Biochemist: The target is the eukaryotic cyclin-dependent kinases regulatory subunit: MPSAPHYSSKYYDDKYEYRHVILPSEISSLIPRDVLLTEDECRKLGIRQSDGWEHYANHKPEPHILLFRRPHSGIPNDVDYL

The starting antibody Fv is: VH: QVQLQESGPGLVKPSETLSLTCTVSGFSVSSYSSHWVRQAPGKGLEWLGVITDGGTTSYNTPFTSRLTISVDTSKNQFSLKLSSVTAADTAVYYCAREDSTALDHWGQGTLVTVSS VL: EIVLTQSPDFQSVTPKEKVTITCRASQSVLIFLHWYQQKPDQSPKLLIKHAKELQSGIPSRFSGSGSGTDFTLTINSLEAEDAATYYCQQSLFRPYTFGQGTKLEIK

Here is the predicted structure of the unmutated complex.
């Protein structure tokens, strides 16, 4: 019954690839207010991502949404702006 | 065999910098997160901070302005510097290795006394 | 900061009896709770990690249970060598924190 984290599609600018992760309420309630998590802390909470994702911000209106970024090696062809 | 050993001066004057080194063997300091923990005489354990295998540091809140943890991979050592010490910093200082989120190996500890 | 509160602070115990030490966290730490034993003038020794995982070389009379906020260390048949101070410690979020300790003495 407990929900798993929900992972957005990736999006890009000229320096970073980005994604956001939506946490179930029972997990998000554990996170200290206004704190950015380390990669290891994110894994302890059950966030499953490849290496290098930096938790760089929370979505302030909905703090259970964590914003991640990492440097990219190129924008994939499957990214669609349309 | 995994070993950690603290070294450094046992007596430090108030307002000066406490400096300790942890020498490790049986593993590479670059492969595990390395921690400092202290224990004032007759008191409990207090976590000071960590340097991760990736070189990132994190310090316990009261120490953020005074504590520096660093690593020297060529010597297989990591170090603690605590500036502006007072008598409240008198404690046994332990270095420890983190494996799978737990502190699985500890040094024997070294007493540091802060006294005029 | 996650506060860990142990009970009791001190217990005098007869050999071969069962001992239970509790650790309560101020918020859930999931399974990221560990137990250490510290004998006088020695460094701490990891007994149990992740609430329940007994470490190699630790006698099977030691066991751990719990998750979330409530955790228990059990010594099923106390031996004289178990006289020590026991600490719980959480590693979910930094700063890592320790319980205040539980001192066991032999009657």
């Amino acid at each position: 019954m407990p929900s798993a984290p929900h992972y957005s599609s990736k999006y890009y600018d000229d320096k970073y690839e980005y994604r956001h992760v939506i946490l179930p309420s029972e997990i998000s309630s554990l996170i200290p207010r206004d704190v950015l998590l380390t990669e290891d802390e994110c894994r302890k909470l059950g966030i499953r991502q490849s290496d290098g994702w930096e938790h760089y911000a929370n979505h302030k209106p909905e703090p259970h949404i964590l914003l991640f970024r990492r440097p990219h090696s190129g924008i994939p062809n499957d990214v669609d702006y349309l | 065999q995994v070993q950690l050993q603290e070294s450094g001066p046992g007596l430090v004057k108030p307002s000066e910098t406490l400096s300790l080194t942890c020498t490790v063997s049986g593993f590479s300091v670059s492969s595990y997160s390395s921690h400092w923990v202290r224990q004032a005489p007759g008191k409990g354990l207090e976590w000071l901070g960590v340097i991760t295998d990736g070189g990132t540091t994190s310090y316990n809140t009261p120490f953020t302005s005074r504590l520096t943890i660093s690593v020297d991979t060529s010597k297989n050592q990591f170090s603690l510097k605590l500036s502006s010490v007072t008598a409240a910093d008198t404690a046994v200082y332990y270095c420890a290795r983190e494996d799978s989120t737990a502190l699985d190996h500890w040094g024997q500890g070294t007493l540091v006394t802060v006294s005029s | 900061e996650i506060v860990l509160t142990q009970s009791p602070d001190f217990q005098s115990v007869t050999p071969k009896e069962k001992v239970t030490i509790t650790c309560r966290a101020s918020q859930s730490v999931l399974i990221f709770l560990h137990w250490y034993q510290q004998k006088p003038d020695q460094s701490p020794k990891l007994l149990i990690k992740h609430a329940k995982e007994l470490q190699s070389g630790i006698p099977s009379r030691f066991s751990g249970s719990g998750s979330g906020t409530d955790f228990t260390l059990t010594i099923n048949s106390l031996e004289a060598e178990d006289a020590a101070t026991y600490y719980c410690q959480q590693s979910l979020f930094r700063p890592y924190t320790f319980g205040q300790g539980t001192k066991l003495e032999i009657k």

All structures and outcomes here are computed predictions about the interface, not measurements.

Numbering each chain sequentially, what does light-chain Phe32Asp do?

Structural biologist: Phe32, in CDR-L1, rests against target Lys44. The variant scores far below the start, and no reliable binding pose emerges. A carboxylate might seem a natural partner for lysine, but much of a lysine side chain is hydrocarbon, which a ring probably covers better.

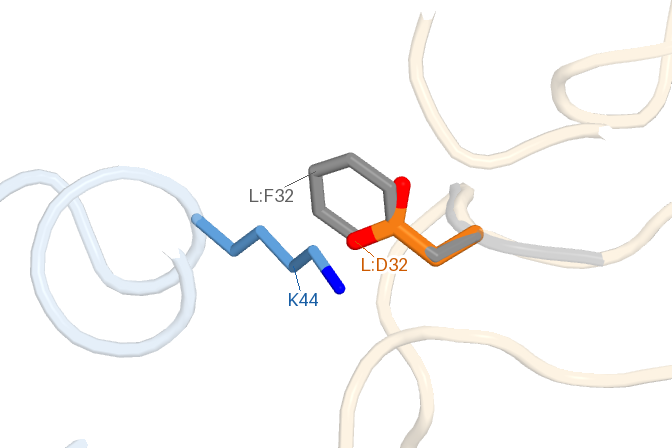
Light-chain Phe32Asp is overlaid on the earlier pose beside target Lys44, with the old side chain gray, the new one orange and target residues blue. Each close-up shows one of several predicted models, with close polar atoms joined by dashes; a bond that most other predictions lack is treated as absent in the text.

Biochemist: What about light-chain Ser91Asp with Leu92Trp?

Structural biologist: Both CDR-L3 residues meet target Lys44, Ser91 through a backbone hydrogen bond and Leu92 through packing. The pair comes out far behind the start in the prediction, without a dependable pose. The added charge or bulk could be responsible, and this variant cannot separate them.

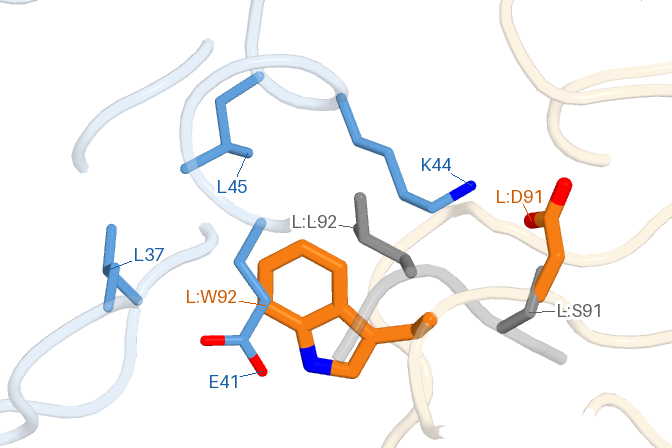
Light-chain Ser91Asp and Leu92Trp are shown with target Leu37, Glu41, Lys44 and Leu45.

Biochemist: And heavy-chain Thr101Asp with light-chain Phe32Tyr?

Structural biologist: Thr101, in CDR-H3, lies against target Lys44, as does Phe32. The combination is computed to be favorable and becomes the running best. Both new residues still touch Lys44, while Asp101 adds a salt bridge to it and Tyr32 hydrogen-bonds to its backbone. These additions plausibly outweigh placing Asp101 near the like-charged target Asp40 and losing the contact between light-chain Phe93 and target Leu37. Neither replacement can take the credit alone.

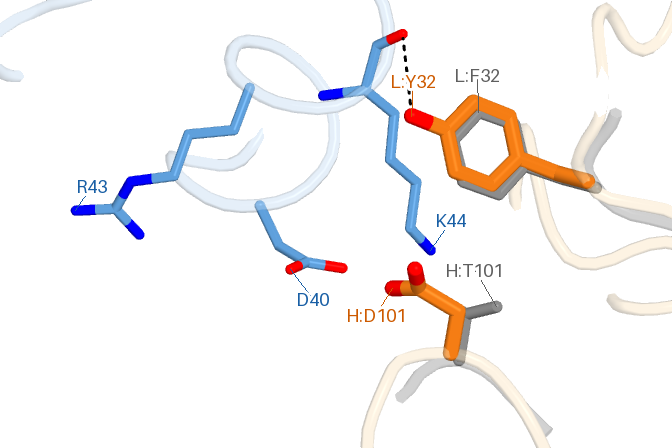
Heavy-chain Thr101Asp and light-chain Phe32Tyr are shown with target Asp40, Arg43 and Lys44.

Biochemist: From there, how does light-chain Tyr96Asp fare?

Structural biologist: Tyr96, in CDR-L3, hydrogen-bonds to target Lys44. The replacement scores below the running best. Asp96 makes no lasting target contact, so it may be too short to reach the lysine while adding negative charge to a site that already includes target Asp40.

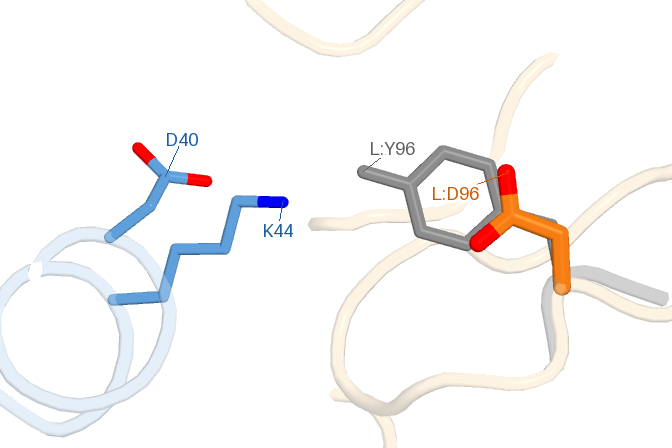
Light-chain Tyr96Asp is shown with target Asp40 and Lys44.

Biochemist: What happens with light-chain Leu92Lys and Phe93Met?

Structural biologist: Leu92 touches target Lys44, and its CDR-L3 neighbor Phe93 spreads over target Leu30, Ile31, Pro32, Glu41 and Leu45. The pair is predicted to be severely damaging. The antibody cannot be placed with confidence, so I can only suggest that a positive charge beside Lys44, altered packing on that largely hydrophobic patch, or both are to blame.

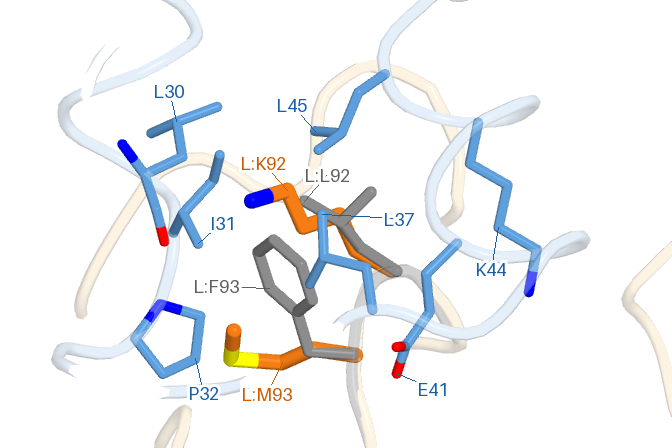
Light-chain Leu92Lys and Phe93Met are overlaid on the earlier pose near target Leu30, Pro32, Glu41, Lys44 and Leu45.

Biochemist: How about light-chain Ser28Tyr with Tyr96His?

Structural biologist: Ser28, in CDR-L1, touches target Leu30, and Tyr96 has its hydrogen bond to target Lys44. This variant scores about level with the running best and is not carried forward. Tyr28 still meets Leu30, while His96 has no stable target contact. Light-chain Arg94 gains a hydrogen bond to the backbone of target Leu36 and packing against target Thr38 and Glu41, which may offset the lost bond.

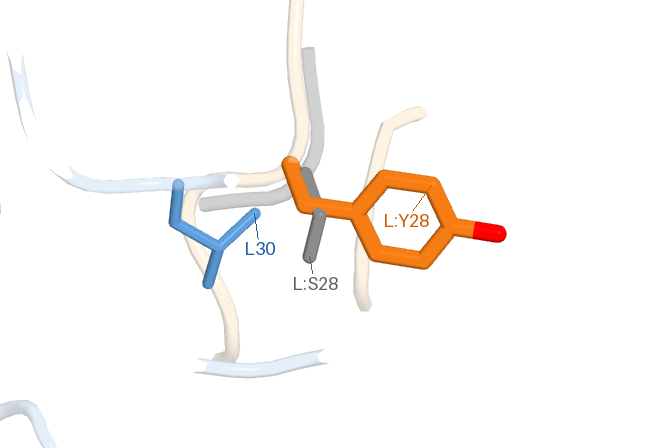
Light-chain Ser28Tyr is shown with target Leu30.

Biochemist: What do heavy-chain Asp101Trp and light-chain Gln27Arg do together?

Structural biologist: Asp101 forms the salt bridge with target Lys44, and Gln27, in CDR-L1, hydrogen-bonds to the backbone of target Leu30. The variant comes out behind in the prediction. Trp101 still lies against Lys44 but cannot pair with its charge. Arg27 bonds to the backbones of target Ser29 and Leu30 and touches Pro32, and light-chain Phe93 regains target Leu37. The lost salt bridge may matter more than these gains, though neither replacement is tested alone.

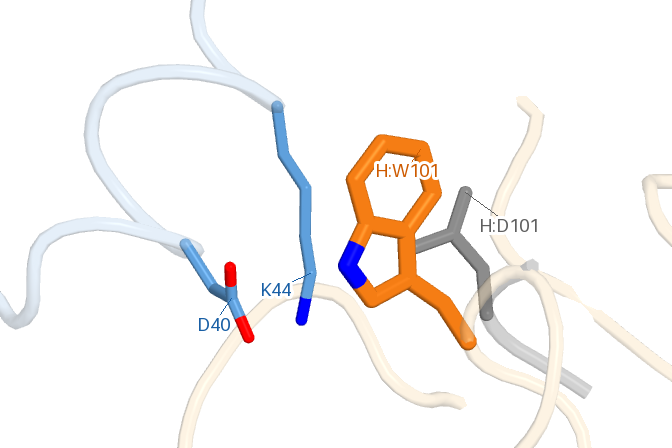
Heavy-chain Asp101Trp is shown with target Asp40 and Lys44.

Biochemist: And light-chain Tyr32His with Phe93Ile?

Structural biologist: Tyr32 touches target Lys44 and bonds to its backbone, while Phe93 covers the hydrophobic patch. The combination is computed to be unfavorable. His32 preserves both interactions, but Ile93 reaches only target Pro32. Light-chain Leu30 and Leu92 pick up target Leu45, and light-chain Arg94 trades its backbone hydrogen bond to target Glu41 for a salt bridge. Isoleucine branches close to the backbone and may sit awkwardly here, although the smaller ring at 32 could also contribute.

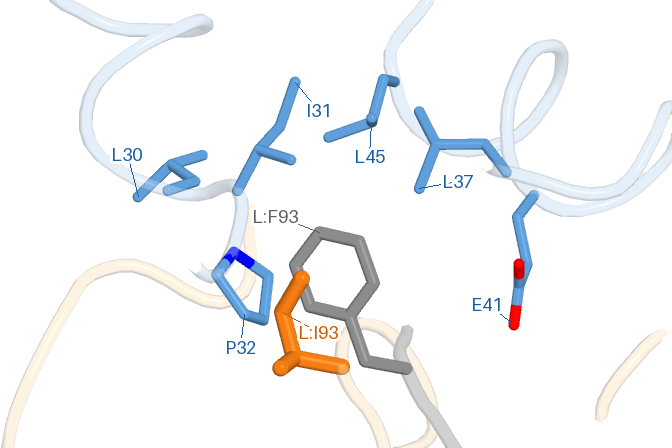
Light-chain Phe93Ile is shown with target Leu30, Ile31, Pro32, Leu37, Glu41 and Leu45.

Biochemist: What about heavy-chain Asp101Glu with light-chain Tyr32Asp?

Structural biologist: Both old residues hold target Lys44, Asp101 by its charge and Tyr32 by packing and a hydrogen bond. This variant scores far below the running best and yields no trustworthy pose. Aspartate at light-chain 32 does similar harm alone in the starting design, so it is the likelier cause, and the effect of Glu101 remains open.

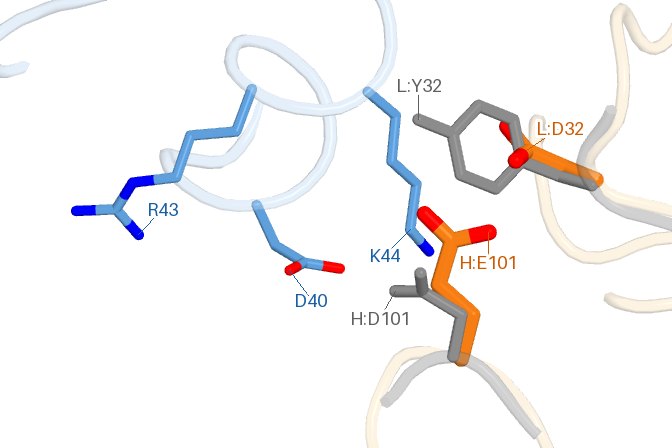
Heavy-chain Asp101Glu and light-chain Tyr32Asp are overlaid on the earlier pose with target Asp40, Arg43 and Lys44.

Biochemist: What does light-chain Ser28Tyr do by itself?

Structural biologist: Ser28 sits against target Leu30, and the lone replacement comes out behind in the prediction. Tyr28 keeps that contact and light-chain Phe93 gains target Leu37, so the contacts do not explain the drop. Since the pairing with Tyr96His scores level, His96 seems to compensate in that setting.

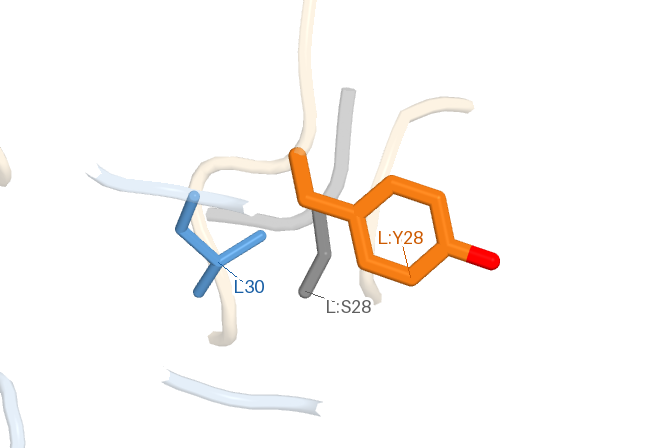
Light-chain Ser28Tyr is drawn beside target Leu30.

Biochemist: How do heavy-chain Thr52Asn and light-chain Ser91Asp fare?

Structural biologist: Thr52, in CDR-H2, has no persistent target contact, and Ser91 bonds through its backbone to target Lys44. The pair is predicted to be tolerated, scoring about the same, and the running best stays. Asn52 also remains out of contact. Asp91 keeps the backbone bond and adds a salt bridge to Lys44, but light-chain Tyr32 and Tyr96 lose their hydrogen bonds to that residue. Elsewhere, light-chain Phe93 gains target Leu37, and light-chain Arg94 gains bonds to target Leu36 and Glu41. It looks like an even exchange. It also casts suspicion on Leu92Trp in the earlier pairing with Ser91Asp, though the background differs.

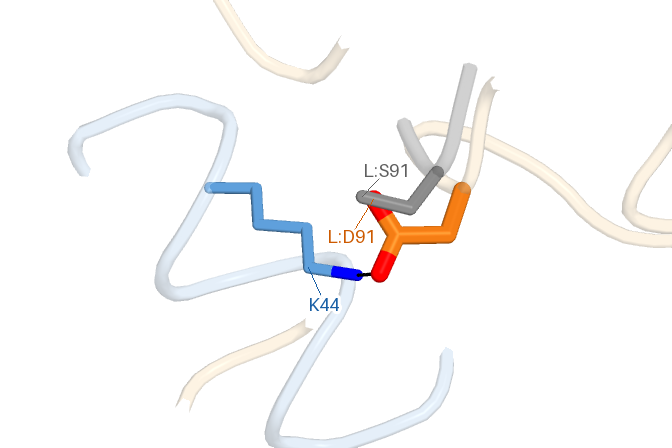
Light-chain Ser91Asp is shown with target Lys44.

Biochemist: And light-chain Leu30Glu?

Structural biologist: This CDR-L1 leucine nestles against the target's own Leu30. Replacing it is computed to be strongly unfavorable, with no convincing pose. Glutamate would have to shed water to lie against a leucine that offers no countercharge, which probably undermines this hydrophobic contact.

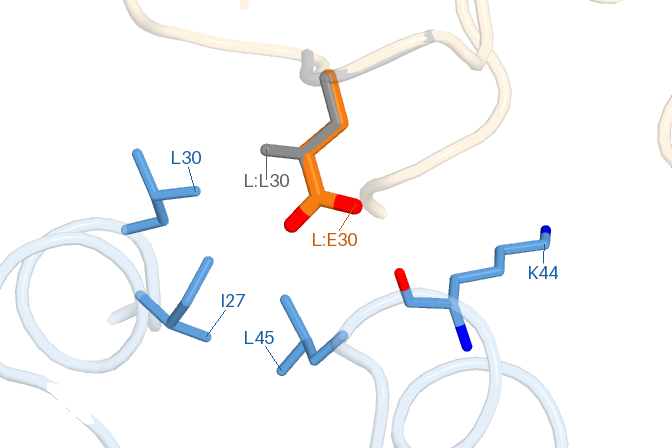
Light-chain Leu30Glu is overlaid on the earlier pose with target Ile27, Leu30, Lys44 and Leu45.

Biochemist: What about heavy-chain Asp101Gln with light-chain Leu92Gln?

Structural biologist: Both old residues press against target Lys44, and Asp101 also pairs with its charge. The variant comes out far behind in the prediction, and its placement is uncertain. Glutamine removes the charge at one position and makes the other polar. Either could matter, but every variant so far that replaces Leu92 scores far lower, always alongside another replacement.

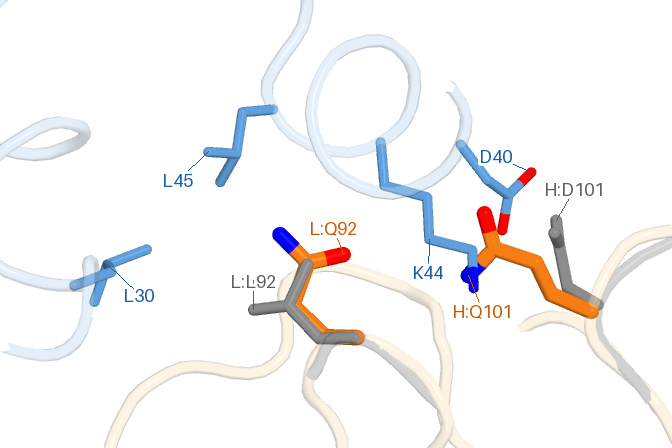
Heavy-chain Asp101Gln and light-chain Leu92Gln are overlaid on the earlier pose with target Leu30, Asp40, Lys44 and Leu45.

Biochemist: How does light-chain Tyr32Arg do?

Structural biologist: Tyr32 lies along target Lys44 and bonds to its backbone. Arginine is predicted to be severely damaging, leaving no reliable pose. Repulsion from Lys44 is plausible, but aspartate also scores poorly here, so the common thread seems to be exchanging an aromatic ring for a charged group.

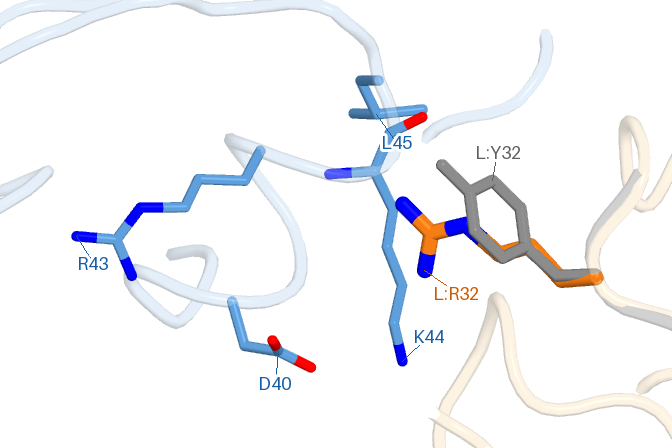
Light-chain Tyr32Arg is overlaid on the earlier pose with target Asp40, Arg43, Lys44 and Leu45.

Biochemist: And light-chain Phe93Leu?

Structural biologist: Phe93 contacts target Leu30, Ile31, Pro32, Glu41 and Leu45. The replacement is predicted to be advantageous and becomes the running best. Leu93 itself touches only Glu41, and light-chain Tyr32 loses its bond to the target Lys44 backbone. However, light-chain Leu92 now reaches target Leu45, while light-chain Arg94 bonds to the target Leu36 backbone and meets Thr38. Leucine may let CDR-L3 settle more comfortably as a whole. The isoleucine variant scores lower, so shape may matter, though that variant also carries His32.

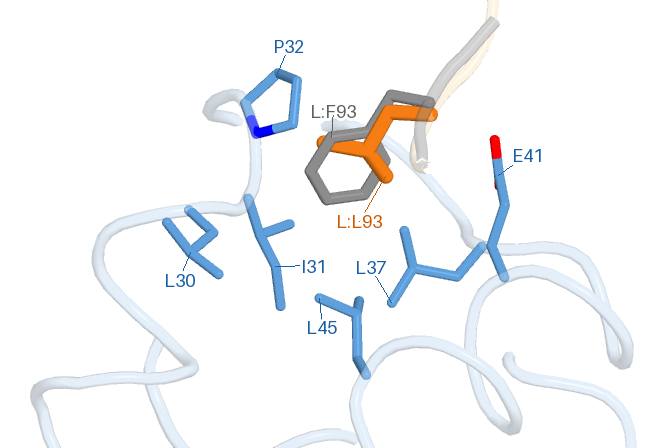
Light-chain Phe93Leu is shown with target Leu30, Ile31, Pro32, Leu37, Glu41 and Leu45.

Biochemist: What happens with heavy-chain Asp53Lys and light-chain Tyr96Trp?

Structural biologist: Asp53, in CDR-H2, makes no consistent target contact, and Tyr96 hydrogen-bonds to target Lys44. The variant scores above the running best and takes its place. Lys53 has no stable contact either, and Trp96 only grazes Lys44, so the contacts leave the gain unexplained. Longer-range electrostatics or packing within the antibody might contribute, but neither replacement is isolated.

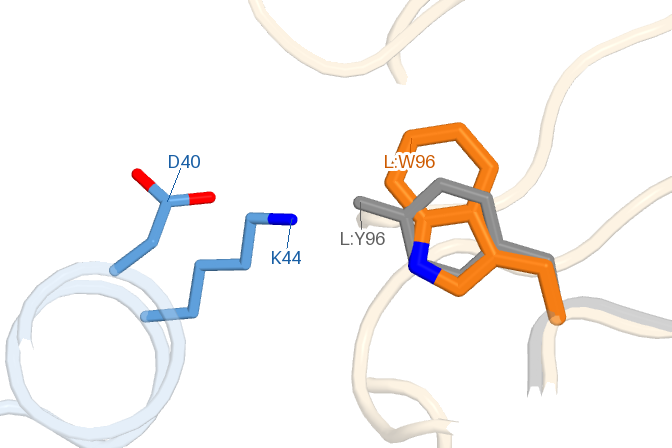
Light-chain Tyr96Trp is shown with target Asp40 and Lys44.

Biochemist: Which design ranks highest overall?

Structural biologist: That one, carrying heavy-chain Asp53Lys and Thr101Asp with light-chain Phe32Tyr, Phe93Leu and Tyr96Trp. It scores far above the start, and its interface is predicted with confidence. Its sequence is: VH: QVQLQESGPGLVKPSETLSLTCTVSGFSVSSYSSHWVRQAPGKGLEWLGVITKGGTTSYNTPFTSRLTISVDTSKNQFSLKLSSVTAADTAVYYCAREDSDALDHWGQGTLVTVSS VL: EIVLTQSPDFQSVTPKEKVTITCRASQSVLIYLHWYQQKPDQSPKLLIKHAKELQSGIPSRFSGSGSGTDFTLTINSLEAEDAATYYCQQSLLRPWTFGQGTKLEIK

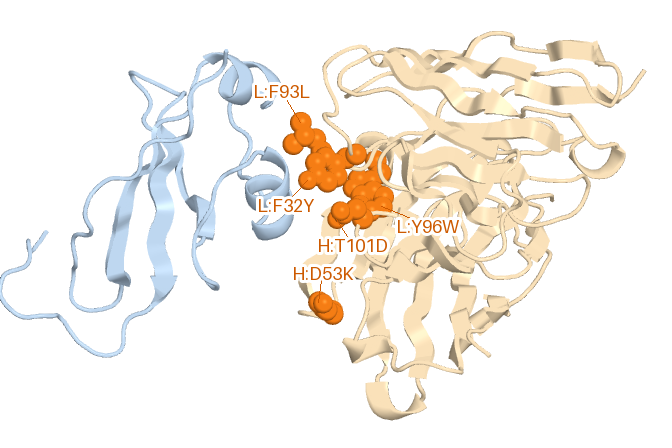
The whole final complex shows the target in pale blue and the antibody in pale orange, with side chains that differ from the start as orange spheres.

Biochemist: What does this target want from a binder?

Structural biologist: The predictions favor surrounding target Lys44 with both packing and a well-placed charge. That means an aromatic ring at light-chain 32, a backbone hydrogen bond from light-chain 91, leucine at light-chain 92, and aspartate at heavy-chain 101, which in the final design bridges to both target Arg43 and Lys44.

Around that center, they favor keeping light-chain Leu30 against target Leu30, with light-chain Gln27 bonding to that residue's backbone. Leucine is preferred to phenylalanine at light-chain 93 despite touching less, and neighboring Arg94 engages target Leu36, Thr38 and Glu41. At light-chain 96, a ring appears to matter more than the hydrogen bond.

The predictions argue against aspartate or arginine at light-chain 32, an acid at light-chain 30 or 96, and tyrosine alone at light-chain 28. Less certainly, because the evidence comes from paired replacements, they disfavor bulky, polar or charged substitutes for light-chain Leu92 and the loss of the negative charge at heavy-chain 101.